Biochemist: The target is a phospholipase D-like domain-containing protein from Flavobacterium cyanobacteriorum.

Target sequence: MPLFLNTESLNNYMGQIIDETERELIIISPYLQISEEIYLKLCYANSRGVETILIYRENQLSESERIRLLSLDNLNLMHHPTVHAKCMYNEKFLLIGSMNLYEYSAKNNREMGVVFERTINDPWGSDDEDVFEDALEEINEIKNSAEMERASRETITEGFELEILKSKVEKSEEYLRNINKIFIYKKFISHDLVHDKKHN

Starting binder: SMAERFRKIGDKLPGDPRFLRLLARLNRLMPRLRELMAELYGGARSPRETLREAQRTVDQMDRIFEQIFEMADRQ

Backbone model:
């Protein structure tokens, strides 16, 4: 269930999302004036090995902010000529709203947003999961049309990560194959399958 | 056991509209994941970004599998 956010809660959730990210953080903010508190949290995420993708609007980043951001080895700095969306995404949270990662706005503006948390109390799934997936698709479109300014310098665990990924992909293929097989089999010969009691 | 989990899916879910949407999503994600894996092993233009997208995609699939299993485990 999404949670409504005002200026203060938006700012608090931005910090919380950074703090709770374990693996990958995606930030889209056309304009950047990063408070010392938020920058410190990005530094902590960097030291945890979190890979960050930060997308801002082309020509809207000050040199002093660029220098601070480029000190973060695990950060990918990108810019996009027309981006105006503001969001923060990791595998647990999606935050969308009016507010940039901009200290002045957090102190002075009336802002609104929503946050979606993937740990949903409804195990049947919900329309919230569709929102997550739609948002990820749009974020990927923005990222793929953005220009890389400086790729992360993440040090080398890629060999181990690739092996772990391959193992997960093979498991996912196996699971999907089994589910598809059961579904197709039930659909085409449902009468025979419904008689499991007779075949015991 | 995994065999029991798959059997429960077959017994309880085939007509469920939510299951059908989740299954359709899995069948869309898997081809994309295969493309990303082919890029990774074939020399991706951006290896780190391709790796991260593949990781996100398989994690999406894992969460969908968990939802399906939970649906099957409930009465």
């Amino acid at each position: 269930m999404p949670l409504f956010l005002n200026t203060e809660s938006l700012n608090n959730y931005m910090g919380q999302i950074i703090d709770e990210t374990e693996r990958e953080l995606i930030i889209i903010s056309p304009y950047l004036q990063i408070s010392e508190e938020i920058y410190l949290k990005l530094c902590y995420a960097n030291s945890r090995g979190v890979e960050t993708i930060l997308i801002y609007r082309e020509n809207q980043l000050s040199e002093s902010e660029r220098i601070r951001l480029l000190s973060l080895d695990n950060l990918n700095l990108m810019h996009h000529p027309t981006v105006h969306a503001k969001c923060m995404y990791n595998e647990k949270f999606l935050l969308i709203g009016s507010m940039n990662l901009y200290e002045y706005s957090a102190k002075n503006n009336r802002e609104m947003g929503v946050v979606f948390e993937r740990t949903i109390n409804d195990p049947w799934g919900s329309d919230d999961e569709d929102v997550f997936e739609d948002a990820l698709e749009e974020i990927n479109e923005i990222k793929n049309s953005a220009e890389m300014e400086r790729a992360s310098r993440e040090t080398i665990t890629e060999g181990f990560e690739l092996e772990i990924l391959k193992s997960k992909v093979e498991k996912s293929e196996e699971y999907l194959r089994n589910i598809n097989k059961i579904f197709i089999y039930k659909k085409f010969i449902s009468h025979d399958l419904v008689h499991d009691k007779k075949h015991n | 056991s995994m065999a029991e989990r798959f059997r429960k899916i077959g017994d309880k879910l085939p007509g469920d509209p939510r299951f059908l949407r989740l299954l359709a999503r899995l069948n869309r994600l898997m081809p994309r994941l295969r493309e990303l894996m082919a890029e990774l092993y074939g020399g991706a233009r951006s290896p780190r970004e391709t790796l991260r997208e593949a990781q996100r995609t398989v994690d999406q699939m894992d969460r969908i599998f968990e939802q399906i299993f939970e649906m099957a485990d409930r009465q």

Structural biologist: Every structure and outcome here is computed, with no assay behind it.

Biochemist: The first candidate has binder swaps R7Y and L33F. R7 grazes the target's I182, and L33 rests on its V169. Is that bad news for predicted binding?

Structural biologist: Yes, it suffers badly. Y7 still grazes I182. F33 spreads over the target's L165, K168 and V169, while binder V58 loses L165 and V169, so the ring may crowd its neighbors.

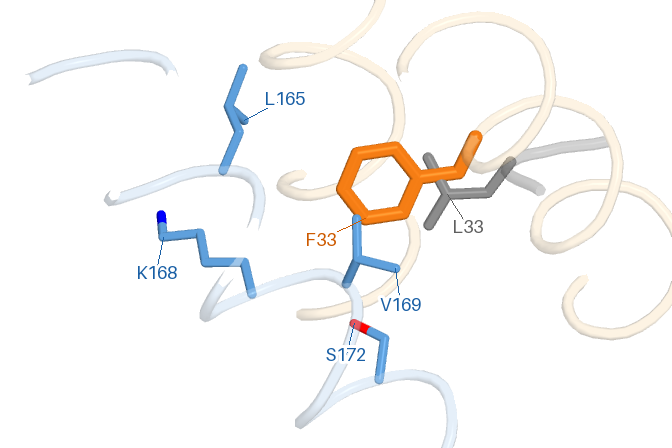
L33F by target L165, K168, V169 and S172, with the old side chain gray, the new orange and target residues blue. In every panel, a dashed line is a polar contact in that particular model; a bond that most other predictions lack is treated as absent in the text.

Biochemist: Take R21K, N27W, A54R and R63A. On the target, R21 grazes D130, N27 touches L176 and hydrogen-bonds to N180, A54 meets L165, and R63 meets R118. Is the binder predicted to be less effective?

Structural biologist: Yes, far less. W27 keeps N180 but trades L176 for F183, R54 stays on L165, and K21 and A63 lose contact. The binder shifts, perhaps to accommodate the bulkier side chains.

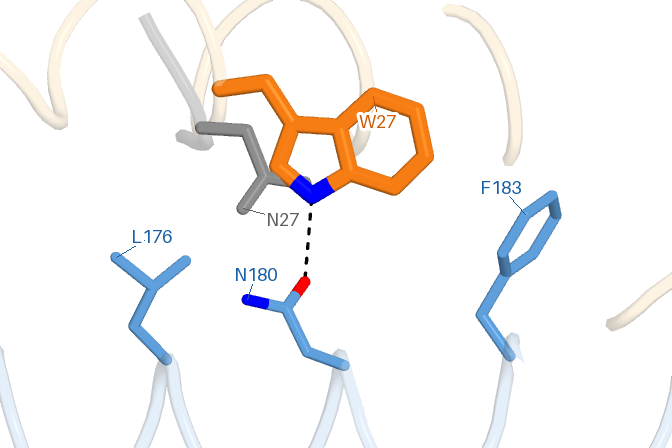
N27W by target L176, N180 and F183, with the old binder overlaid on the new pose.

Biochemist: Do D59E and M71S improve predicted binding? D59 pairs with the target's K168 near its acidic E91; M71 has no stable partner.

Structural biologist: No, it stays about the same. E59 pairs with the target's R23 instead and S71 stays free, so one salt bridge seems to replace another.

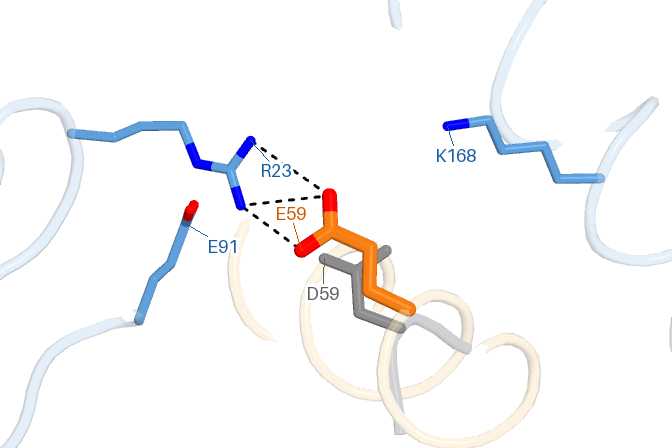
D59E by target R23, E91 and K168.

Biochemist: Are R7E, Y41F, T57I and V58A bad news in the prediction? R7 grazes target I182, Y41 touches L162, T57 is free, and V58 covers L165, K168 and V169.

Structural biologist: No, neutral news. E7 and I57 change little, F41 adds target K166, and A58 only brushes L165. The binder shifts and its D62 pairs with target K168, possibly offsetting the lost packing.

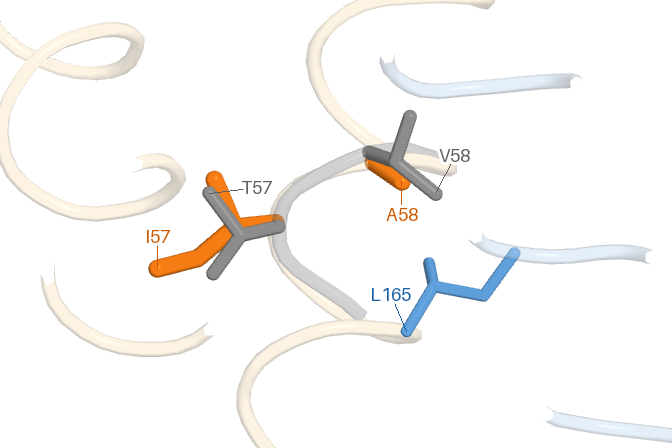
V58A and T57I by target L165, with the old binder overlaid on the new pose.

Biochemist: Do R45P and E49L make the modelled binder less effective? R45 sits in a loop without a partner; E49 skims the target's N76 and K143.

Structural biologist: No, far more effective, and this becomes the current lead. L49 settles against target I53 and N76, a spot that probably prefers a nonpolar side chain to a charge. P45 makes no lasting contact but may stiffen the loop, as binder P47 now reaches target T155. Either swap could be responsible.

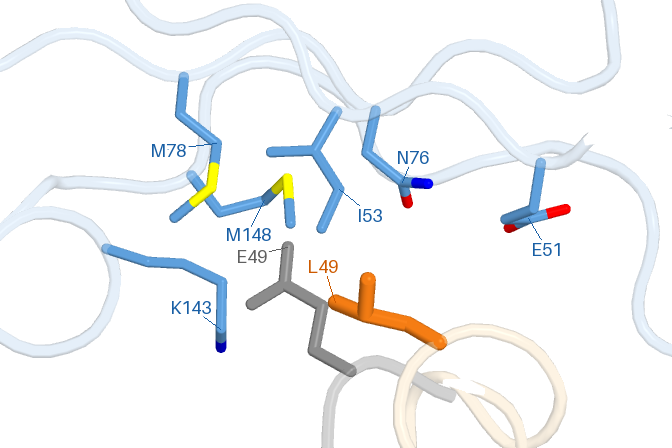
E49L by target I53, N76, M78 and M148.

Biochemist: On that lead, do R21T, Y41R, L49F and F65Y raise predicted binding? R21 now pairs with target D130, Y41 touches L162, L49 meets I53 and N76, and F65 covers S172, Y175, L176 and I179.

Structural biologist: No, it falls sharply. F49 adds target M78 and M148, and Y65 adds hydrogen bonds to S172, but T21 and R41 lose their partners. Those losses may outweigh the gains, or Y65's hydroxyl may suit its greasy surroundings poorly.

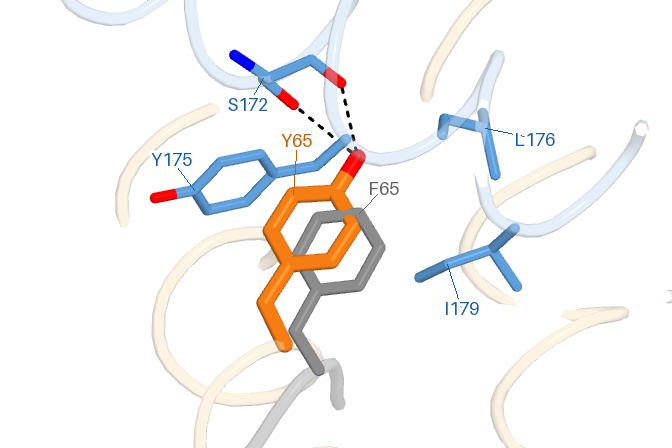
F65Y by target S172, Y175, L176 and I179.

Biochemist: Are I9V, S46F, L51F and D62N bad news for computed binding? I9 touches target I179, S46 grazes A151, L51 meets T157 and E161, and D62 hydrogen-bonds to S172.

Structural biologist: No, good news: it rises, and all four swaps join the current lead. V9 lets go and N62 keeps its bond. F46 lies on target M148 and A151, while F51 adds L162 and L165. The rings plausibly bury more nonpolar surface, though neither is tested alone.

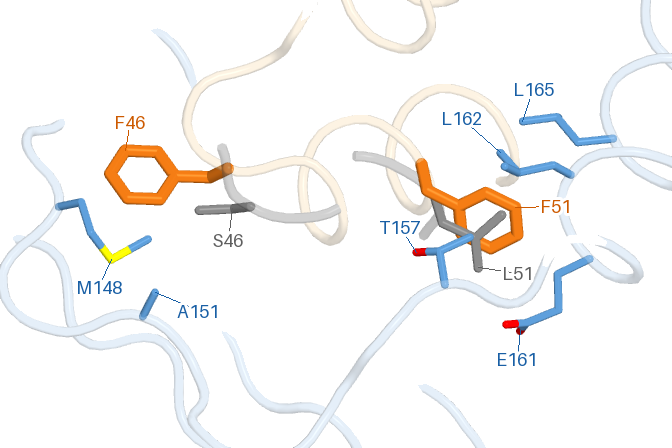
L51F and S46F by target M148, A151, T157, E161, L162 and L165.

Biochemist: Do L26A and F46R weaken that lead in the prediction? L26 rests on target L176, and F46 on M148 and A151.

Structural biologist: No, it is about equally effective. A26 only skims L176, while R46 moves to target I156 and E158, making a backbone hydrogen bond with I156. That may compensate, so a ring at 46 looks optional.

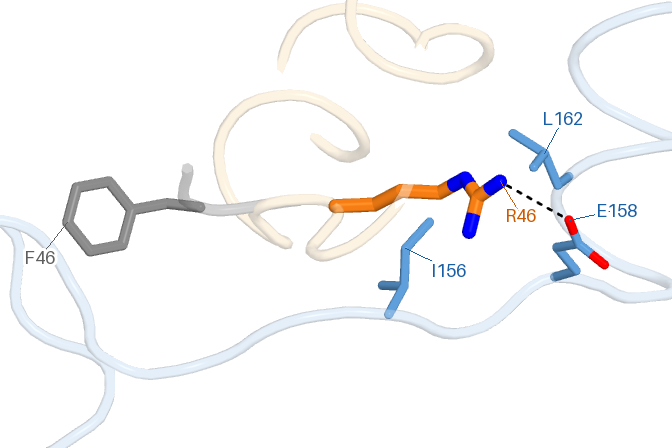
F46R by target I156, E158 and L162, with the old binder overlaid on the new pose.

Biochemist: Do L23W, R25N, V58M and Q60G help predicted binding? L23 touches target F183, R25 pairs with D130, D134 and E137, V58 meets K168 and V169, and Q60 hydrogen-bonds to E133 and E137.

Structural biologist: No, it is much worse. W23 adds target N180 and M58 adds L165 and S172, but N25 and G60 lose contact and the binder shifts. Abandoning the acidic patch is a likely cost, and glycine may loosen the helix.

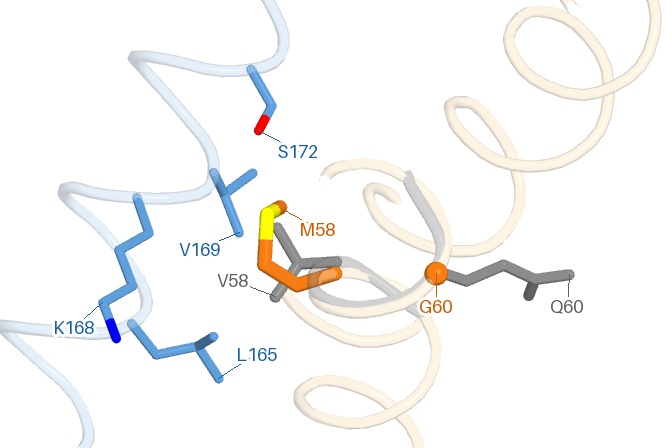
V58M and Q60G by target L165, K168, V169 and S172, with the old binder overlaid on the new pose.

Biochemist: Are R18L, R34Y, E53D and Q60N bad news for modelled binding? R18 grips the target's P123–S126 loop, R34 pairs with E173, E53 meets N140, K143 and N144, and Q60 bonds to E133 and E137.

Structural biologist: Yes, it suffers heavily. On the target, L18 keeps only W124, Y34 touches E173 without a salt bridge, D53 keeps only K143, and N60 turns to R118. Long polar side chains seem needed to reach these partners.

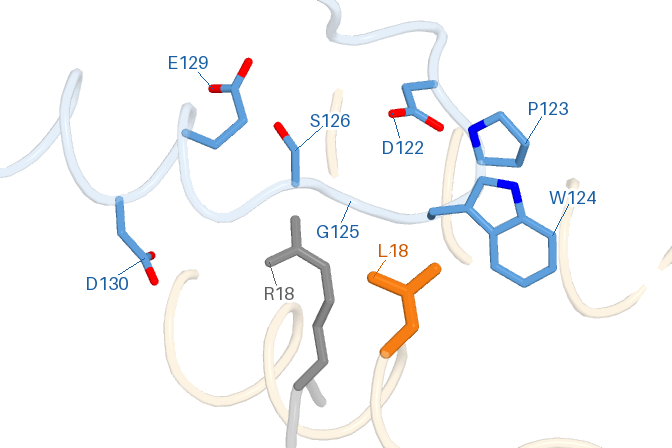
R18L by the target loop D122–S126.

Biochemist: Do D16V and Q67D leave the binder less effective, as modelled? D16 is a loop residue without a partner; Q67 touches target P123.

Structural biologist: Yes, less effective. V16 stays free and D67 still touches P123, so these contacts don't explain it. Extra negative charge near an acidic target region is one guess.

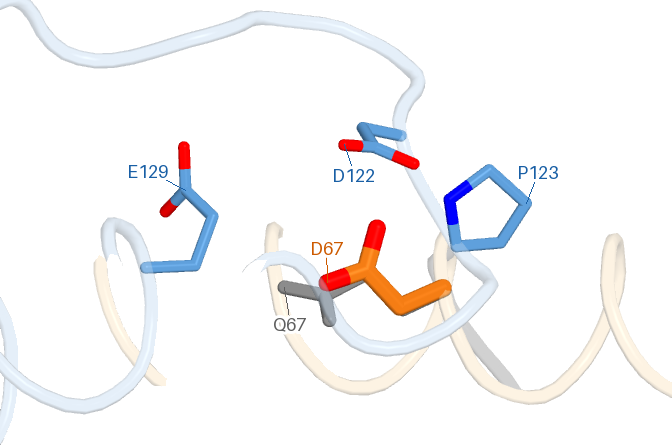
Q67D by target D122, P123 and E129.

Biochemist: Do F19Y, V58I, M61F and F65Q strengthen predicted binding? F19 covers target I179 and F183, V58 meets K168 and V169, M61 grazes S172 and L176, and F65 spans S172, Y175, L176 and I179.

Structural biologist: No, it drops steeply. I58 adds target L165 and F61 lies on S172 and Y175, but Y19 nearly lets go and Q65 keeps only Y175. This hydrophobic face probably prefers phenylalanine to more polar replacements.

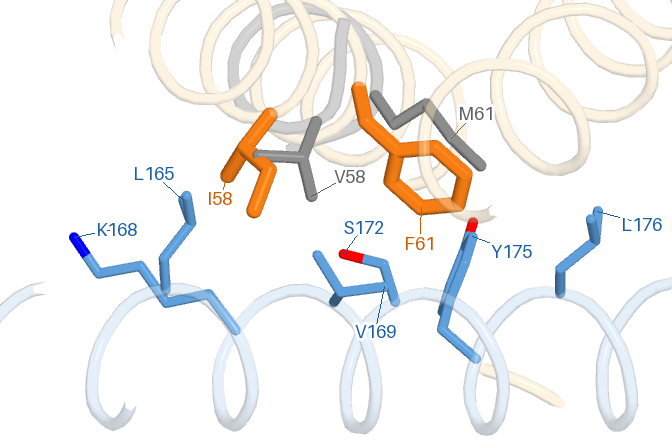
V58I and M61F by target L165, K168, V169, S172 and Y175.

Biochemist: Are F6L and N27K bad news for expected binding? F6 covers target Y175, N178 and I179; N27 touches L176 and bonds to N180.

Structural biologist: Yes, it suffers. L6 retains only N178, and K27 keeps the bond but leaves L176. Thinner packing along that target helix is the likely cause.

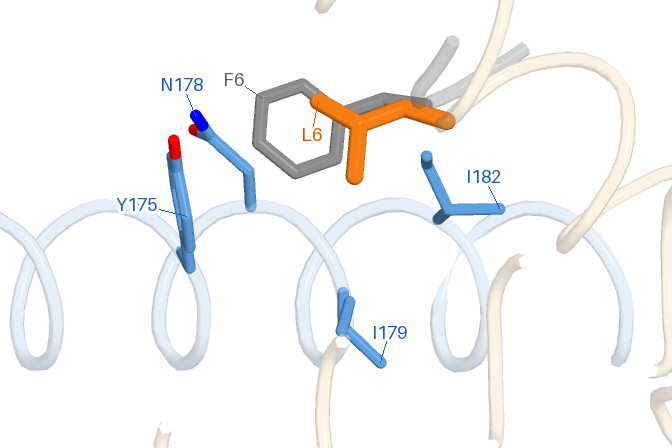
F6L by target Y175, N178, I179 and I182.

Biochemist: Do R32K and Q55R reduce predicted effectiveness? R32 hydrogen-bonds to target N144; Q55 skims R23 and L165.

Structural biologist: Yes, they do. K32 pairs with target E141 and R55 with E24, but R55 also approaches the target's positive R23. Repulsion and the lost N144 bond may outweigh the new salt bridges.

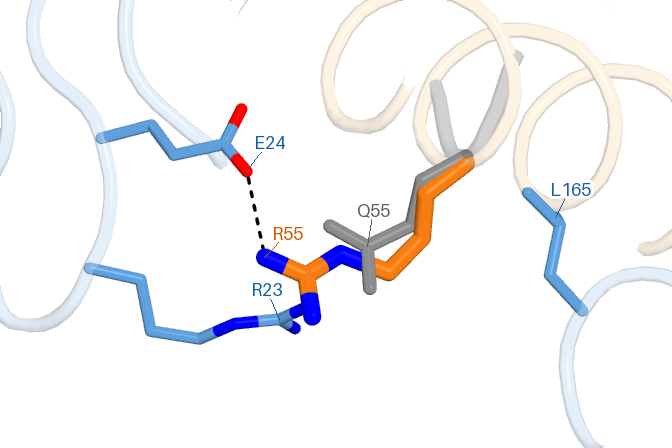
Q55R by target R23, E24 and L165.

Biochemist: Do R18E, F19E, N27Q and R74K boost computed binding? R18 holds the target's P123–S126 loop, F19 covers I179 and F183, N27 meets L176 and N180, and R74 grazes P123 and W124.

Structural biologist: No, it is far worse. E18 leaves the loop and sits near the target's like-charged D130. E19 gains K186 but loses I179, Q27 loses L176, and K74 touches W124. The acids at 18 and 19 are the likeliest culprits.

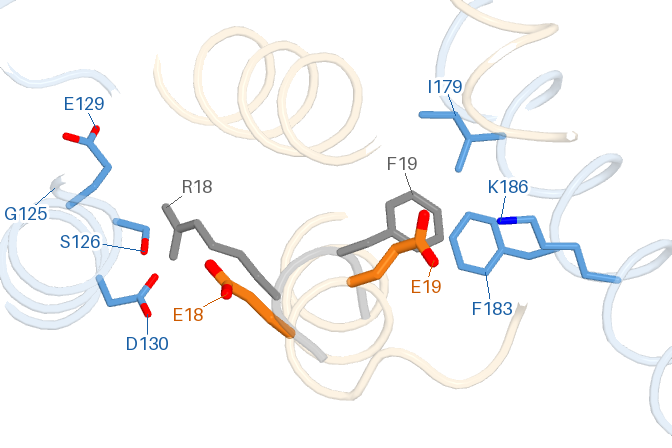
R18E and F19E by target G125, S126, D130, I179, F183 and K186.

Biochemist: Which design comes out best overall?

Structural biologist: The one carrying I9V, R45P, S46F, E49L, L51F and D62N. It is predicted to bind far better than the start, with a confidently modelled interface.

Final binder: SMAERFRKVGDKLPGDPRFLRLLARLNRLMPRLRELMAELYGGAPFPRLTFREAQRTVDQMNRIFEQIFEMADRQ

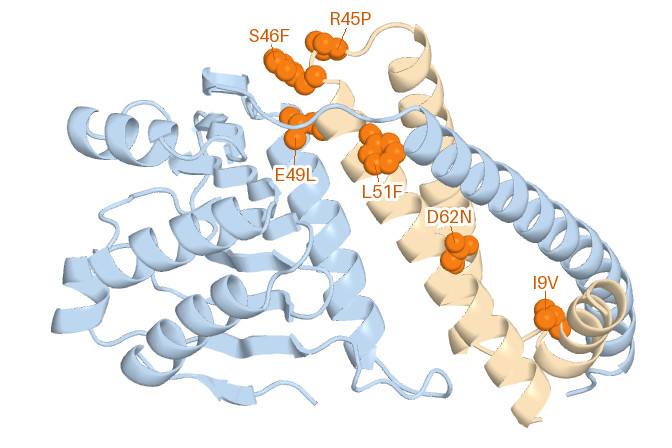
The final complex, target pale blue and binder pale orange, with changed side chains as orange spheres.

Biochemist: So what does this target want?

Structural biologist: The predictions favor phenylalanines at binder positions 6, 19 and 65, against the target's hydrophobic Y175–F183 stretch. They also favor binder L49 by target I53, alongside P45, and binder F51 by target L162 and L165. Among the binder's polar residues, R18 suits the target's P123–S126 loop, R21, R25 and Q60 its acidic D130–E137 patch, R34 its E173, and N27 its L176 and N180.

Binder positions 46 and 59 look tolerant. Candidates fare worse with more bulk at 33 or 58, shorter side chains at 60, polar groups at 19 or 65, or like charges brought together. Since the swaps come in groups, each single-position preference remains an inference.